Scientist: The target is a bacterial plasmid stabilization system protein, with this sequence: MYNLIIRPRAEKHFAKLPQKLQERVLKGLRKLESDPFQAGLDIKKLAGTQRSYRLRISEIRVIYQLDTNSHQVSVEDIDFRRTTTY
The starting minibinder is: MPSPAEQLAALREQIETARREIEAFIERYGGDPRRVREAERLLRRYAALLREAERRFPDSPEGSSLYRLNRLEFRRAARRLGLPEVARLLDQ

Structure prediction before any mutation:
Amino acid sequence: MYNLIIRPRAEKHFAKLPQKLQERVLKGLRKLESDPFQAGLDIKKLAGTQRSYRLRISEIRVIYQLDTNSHQVSVEDIDFRRTTTY
Amino acid sequence: MPSPAEQLAALREQIETARREIEAFIERYGGDPRRVREAERLLRRYAALLREAERRFPDSPEGSSLYRLNRLEFRRAARRLGLPEVARLLDQ
Repeated sequence: MYNLIIRPRAEKHFAKLPQKLQERVLKGLRKLESDPFQAGLDIKKLAGTQRSYRLRISEIRVIYQLDTNSHQVSVEDIDFRRTTTY
Repeated sequence: MPSPAEQLAALREQIETARREIEAFIERYGGDPRRVREAERLLRRYAALLREAERRFPDSPEGSSLYRLNRLEFRRAARRLGLPEVARLLDQ
């Protein structure tokens, strides 16, 4: 099980999401907390980074950093897909 | 006397139980105003457990993770149940 940290920017954006999207994002975040390597998660490693990943949930992207040594997931952003990298 | 790790595990179990009770309440009753007293009671117990986790394990990565995700769950649930003043109980 991983320790999940949610950065203030991500928390602020999450609060603006509609209730149904909030519910879906929370379910995805609990899956990351349980096992960020489990099958069925729509995850892509972000090019040019050491430890950054993107989890896609419907039209929402969750950007996080993964530290396997400390068993930590740091959620950096939660936002609609726009002009950000995949 | 239980160890800090055993105390954290027990508190995690209580928090998960409180969260699941609220989820089941929402699934069954939604935001029914006739049940607002029960909704508030469930939310206040959940908040109390989260405050306990924050106070007892402030420097623990596991403790910090435990209350941060659950704070988002709590705020969402309180808004869904029509209790915005309760949603602010965990605002600092």

Colleague: None of these binders has been made or tested, so every structure and binding effect is a prediction.

Scientist: The first trial combines R71Y, E73Y and R76K in the binder's third helix. Is that an upgrade over the starting design?

Colleague: No, it's a large predicted downgrade. Originally, binder Arg71 grazes target Glu11, and Glu73 forms a salt bridge with target Arg30. Binder Arg76 hydrogen-bonds to target Gln19, pairs with Glu23 and lies against Gln22 and Leu26. The variant has no reliable pose, and we can't blame any one mutation. The start remains the incumbent.

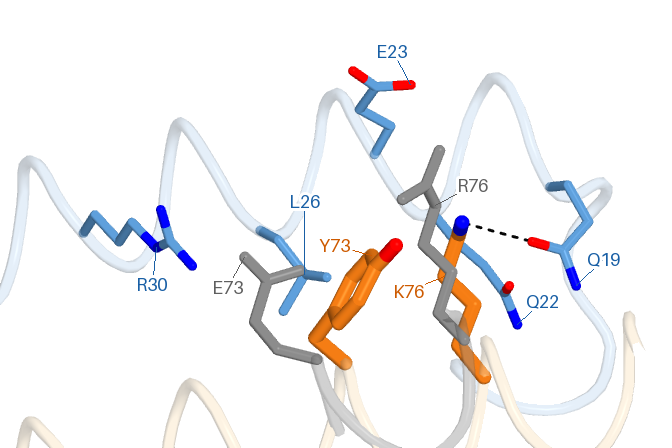
R76K and E73Y near target Gln19, Glu23, Leu26 and Arg30, with old side chains gray, new ones orange and target residues blue. In every panel, a dashed line is a polar contact in that particular model; the text follows the consensus of the predictions, so the two can differ.

Scientist: Suppose I claim that a variant with R19F, P61S and R76L binds about as well as the incumbent. True or false?

Colleague: True, as predicted, so the incumbent stays. In the binder's first helix, Phe19 gives up arginine's contact with target Arg30. Ser61, like the proline, only skims the target. Leu76 loses arginine's polar bonds but still packs on target Gln19, Gln22, Glu23 and Leu26, while binder Arg80 takes up a salt bridge to Glu23. Packing may be enough at 76, though the changes could offset one another.

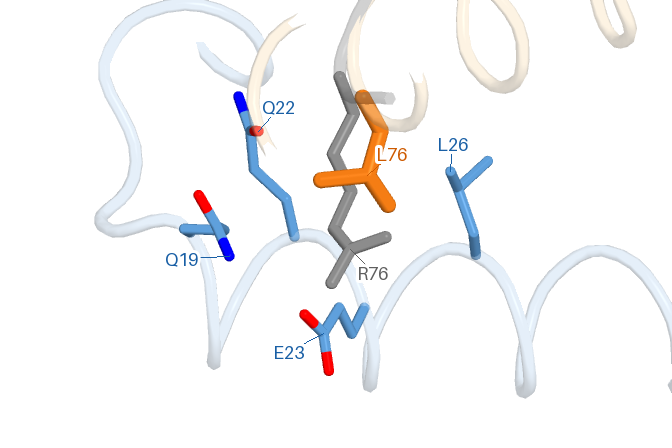
R76L beside target Gln19, Gln22, Glu23 and Leu26.

Scientist: How would you characterise the impact of L72F, in the third helix, on the bound state?

Colleague: It's predicted to be greatly destabilised. Binder Leu72 sits against target Ile6, Glu11 and Phe14. Phenylalanine keeps those and reaches Leu26, but binder Ser65 loses its hydrogen bond to the backbone of target Leu4, and binder Arg76 rearranges. I infer that the ring is too bulky and shifts the helix.

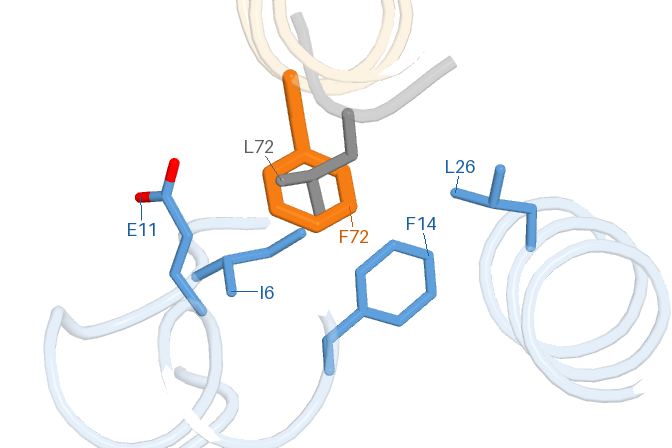
L72F among target Ile6, Glu11, Phe14 and Leu26.

Scientist: How would R19W change the binder's engagement with the target?

Colleague: It weakens the modelled engagement. Binder Arg19 packs against target Arg30 despite their like charges, whereas tryptophan finds no lasting contact. Binder Ser65 and Arg76 also each lose a backbone hydrogen bond. The lost packing may matter, although Phe19 lost it too in a combination that broke even.

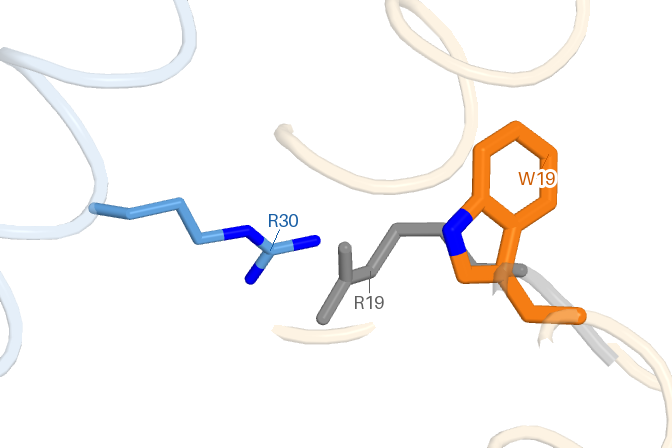
R19W near target Arg30.

Scientist: Does S65D, in the third helix, do anything to binding at all?

Colleague: Yes, it's predicted to weaken it. Aspartate keeps the binder serine's packing on target Asn3 and Leu4, and the hydrogen bond to Leu4's backbone. But it puts a negative charge near target Glu33, and that repulsion is the likely cost.

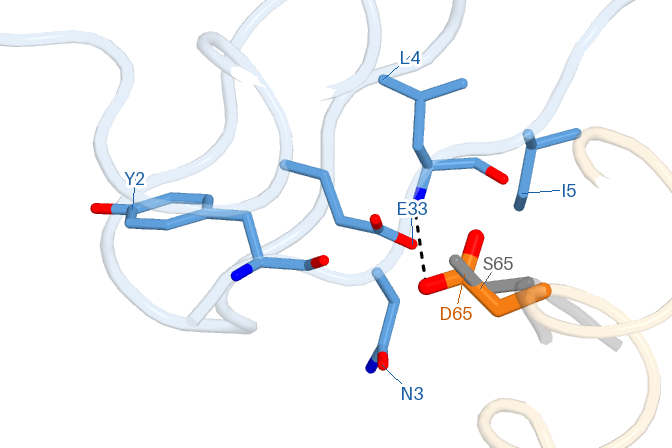
S65D beside target Asn3, Leu4 and Glu33.

Scientist: Is R19E an upgrade over the incumbent?

Colleague: No, the prediction is a downgrade. An opposite charge might seem to suit target Arg30, yet glutamate hardly reaches it. Meanwhile binder Glu73 loses its salt bridge to Arg30, and binder Ser65 its backbone hydrogen bond. Perhaps arginine's value here lies in helping seat the binder, which would outweigh the repulsion.

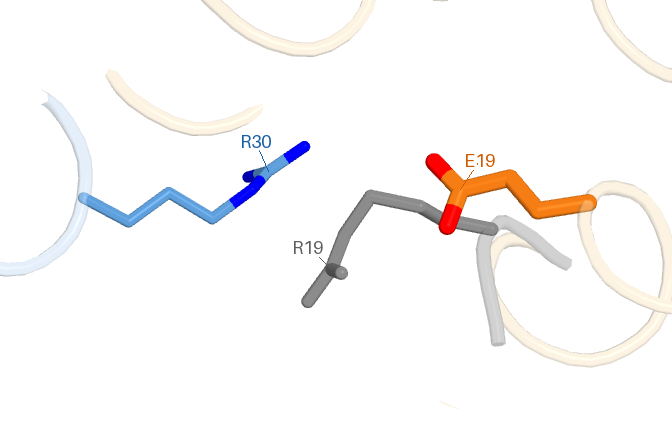
R19E near target Arg30.

Scientist: My claim is that the L69E variant and the incumbent bind about equally. True or false?

Colleague: False; it's expected to bind far worse. Binder Leu69, in the third helix, rests on target Leu29 and Arg30. With glutamate, no dependable pose emerges. Burying a charge against Leu29 is probably too costly, even with an arginine nearby.

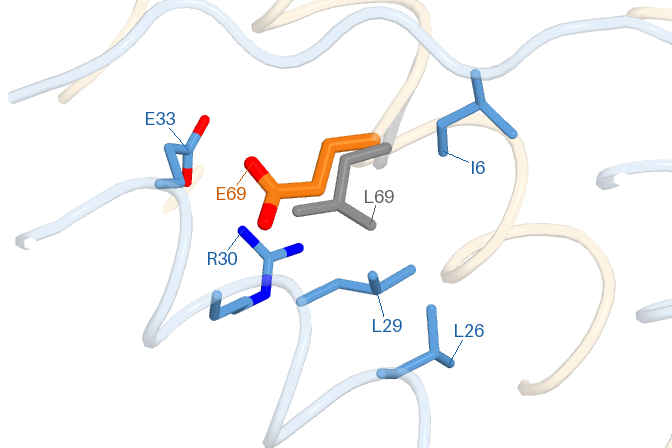
L69E laid onto the earlier design's pose, near target Leu29, Arg30 and Glu33.

Scientist: What does L69F do to the bound state?

Colleague: It stabilises the predicted complex and becomes the incumbent. Phenylalanine keeps leucine's contacts with target Leu29 and Arg30 and extends to Leu4, Ile6 and Glu33. Binder Arg68 also gains a salt bridge to target Glu11. This largely hydrophobic patch seems to have room that leucine leaves unfilled.

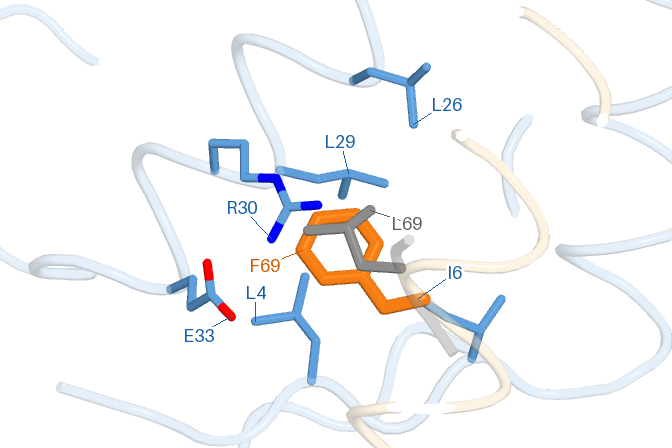
L69F among target Leu4, Ile6, Leu29, Arg30 and Glu33.

Scientist: With Phe69 in place, how would S65D change engagement?

Colleague: It weakens it sharply in the prediction. Binder Ser65 touches target Asn3 and bonds to Leu4's backbone, but the aspartate variant has no trustworthy pose. Repulsion from target Glu33 may again contribute, though the contacts don't explain why the penalty is larger now.

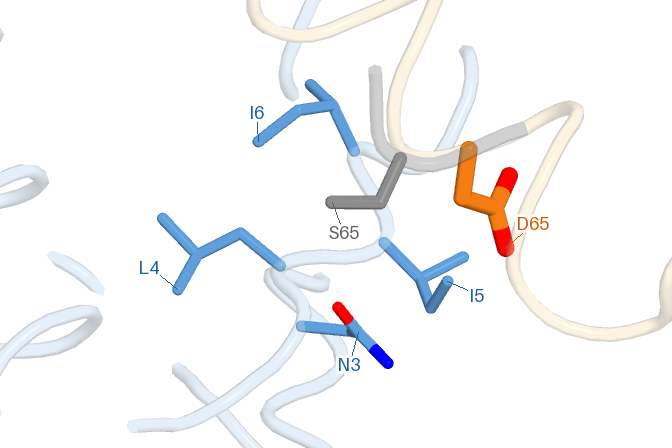
S65D laid onto the earlier design's pose, beside target Asn3, Leu4, Ile5 and Ile6.

Scientist: Does P61V, early in the third helix, affect binding at all?

Colleague: Yes, it strengthens predicted binding, and the incumbent now carries Val61 and Phe69. The binder's proline only brushes target Ile5 and Gln72. Valine packs properly on Gln72, and binder Arg76 gains packing on target Gln19. A branched nonpolar side chain may fit against this target strand better than proline or the serine seen earlier.

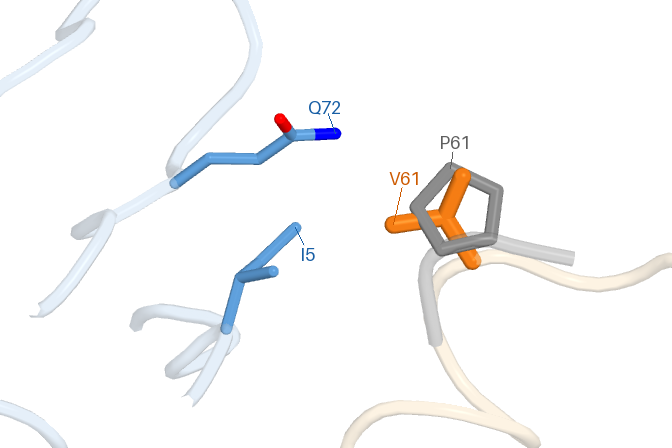
P61V near target Ile5 and Gln72.

Scientist: Are E16A, R68I and L72Y together an upgrade?

Colleague: No, they're a large computed downgrade. Binder Glu16, in the first helix, has no steady target contact, but Arg68 pairs with target Glu11, and Leu72 packs on target Ile6, Glu11 and Phe14. The variant has no convincing pose. Given L72F, I suspect the tyrosine's bulk, but this trial doesn't isolate it.

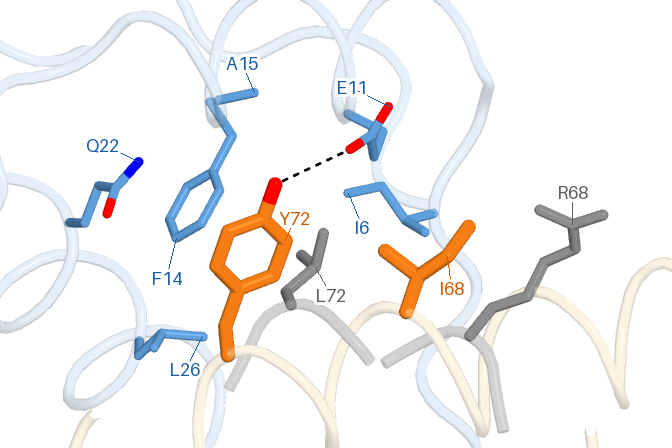
L72Y and R68I near target Ile6, Glu11, Phe14 and Leu26.

Scientist: True or false: the N70M variant and the incumbent bind about equally?

Colleague: False; its predicted binding is much worse. Binder Asn70, in the third helix, hydrogen-bonds to target Arg30. Methionine is a poor substitute for that polar amide, and the variant finds no reliable pose. The bond may hold Arg30 in place among its other binder partners.

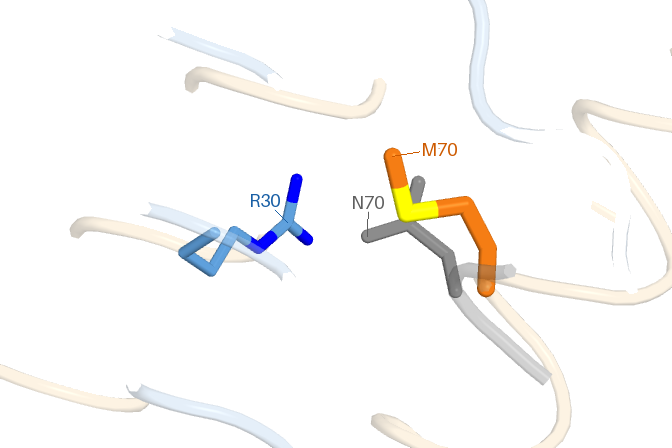
N70M near target Arg30.

Scientist: How would you characterise the joint impact of S64Q, R68Q and R76Y on the bound state?

Colleague: The modelled bound state is stabilised, and all three enter the incumbent. Binder Gln64 grazes target Ile5, where serine had no steady contact. Gln68 trades arginine's salt bridge with target Glu11 for packing on Ile6 and a hydrogen bond to its backbone. Tyr76 gives up arginine's polar bonds but covers the same target Gln19, Gln22, Glu23 and Leu26. Binder Val61 gains target Asn3, while Phe69 loses Ile6. The backbone bond and the broad ring could both help, but neither can take the credit alone.

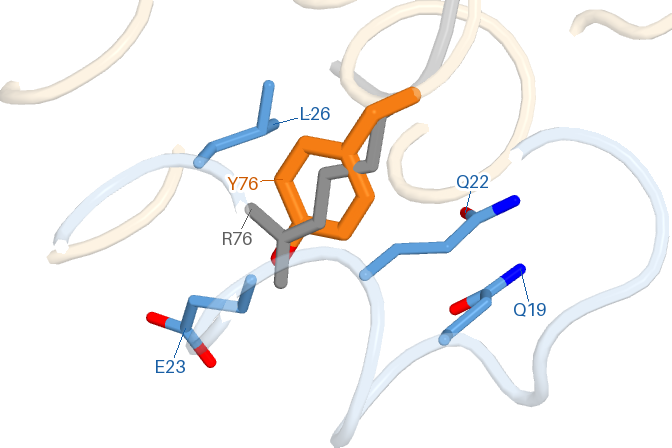
R76Y against target Gln19, Gln22, Glu23 and Leu26.

Scientist: How would E73D change engagement with the target?

Colleague: It leaves predicted engagement about unchanged, so the incumbent keeps Glu73. The shorter aspartate still touches target Leu26 but loses both the packing and the salt bridge with Arg30. Binder Phe69 regains target Ile6, and Tyr76 loses Gln22. That salt bridge appears dispensable in this design.

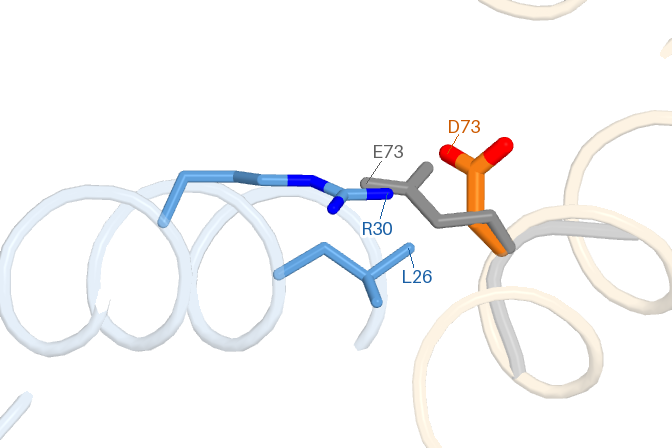
E73D beside target Leu26 and Arg30.

Scientist: Does L72N do anything to binding?

Colleague: Yes, it's predicted to weaken it greatly. Binder Leu72 nestles against target Ile6, Glu11 and Phe14, and with asparagine no credible pose remains. The two are similar in size, so the likely trouble is a polar amide on a mostly hydrophobic surface.

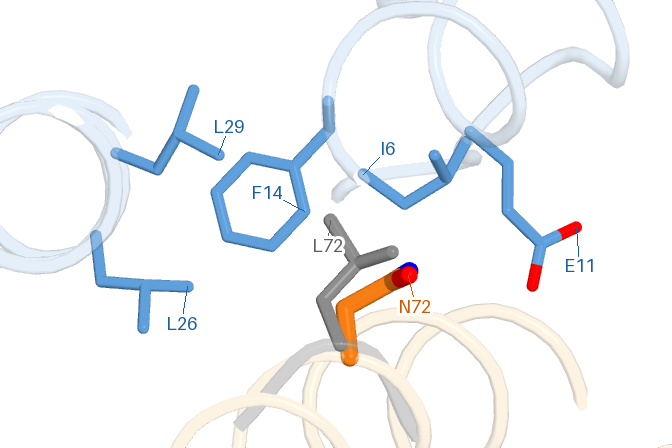
L72N laid onto the earlier design's pose, near target Ile6, Glu11 and Phe14.

Scientist: Is L72K an upgrade over the incumbent?

Colleague: No, it's a large predicted downgrade, again without a dependable pose. Lysine could in principle pair with target Glu11, but it replaces leucine's compact packing on Ile6 and Phe14 with a flexible, charged chain. This site seems to need both leucine's shape and its hydrophobicity.

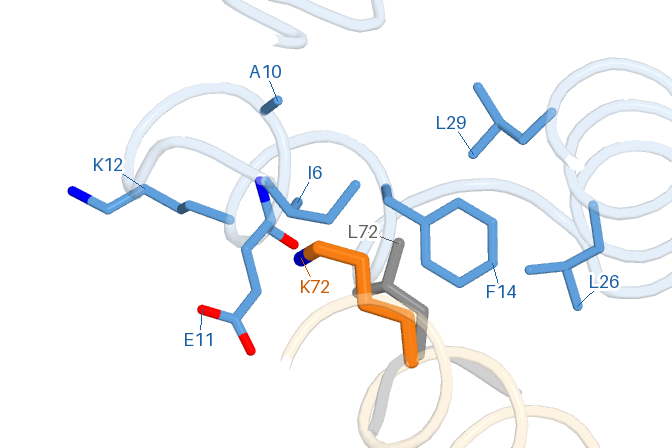
L72K laid onto the earlier design's pose, near target Ile6, Glu11 and Phe14.

Scientist: Which design is best overall?

Colleague: The one carrying P61V, S64Q, R68Q, L69F and R76Y. It has a confidently modelled interface and is predicted to bind far better than the start. Its sequence is: MPSPAEQLAALREQIETARREIEAFIERYGGDPRRVREAERLLRRYAALLREAERRFPDSVEGQSLYQFNRLEFRYAARRLGLPEVARLLDQ

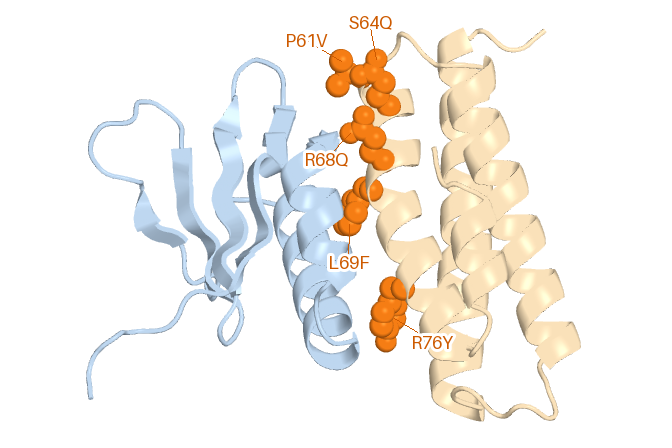
The whole final complex, with the target pale blue, the binder pale orange and side chains that differ from the start as orange spheres.

Scientist: So what does this target want from a binder?

Colleague: The predictions favor a helix with a hydrophobic centre: phenylalanine at binder position 69, against target Leu4 and Leu29, and leucine at 72, against Ile6 and Phe14. They disfavor glutamate at 69 and aromatic, polar or charged replacements at 72.

Along the target's strands, they favor valine at binder 61 and a small, uncharged serine at 65 bonding to Leu4's backbone, with aspartate best avoided there. Binder Gln68, bonding to target Ile6's backbone, and Tyr76, covering the target helix around Gln22 and Leu26, are favored as part of a set with Gln64.

Around target Arg30, they favor keeping the binder's hydrogen-bonding Asn70 over methionine, and its Arg19 over tryptophan or glutamate, while 73 accepts either acidic side chain. Binder Arg71 and Arg75 pair with target Glu11 in the final model, though neither is varied alone. Overall, the predictions favor close packing and well-placed hydrogen bonds over adding a charge just because its opposite is nearby.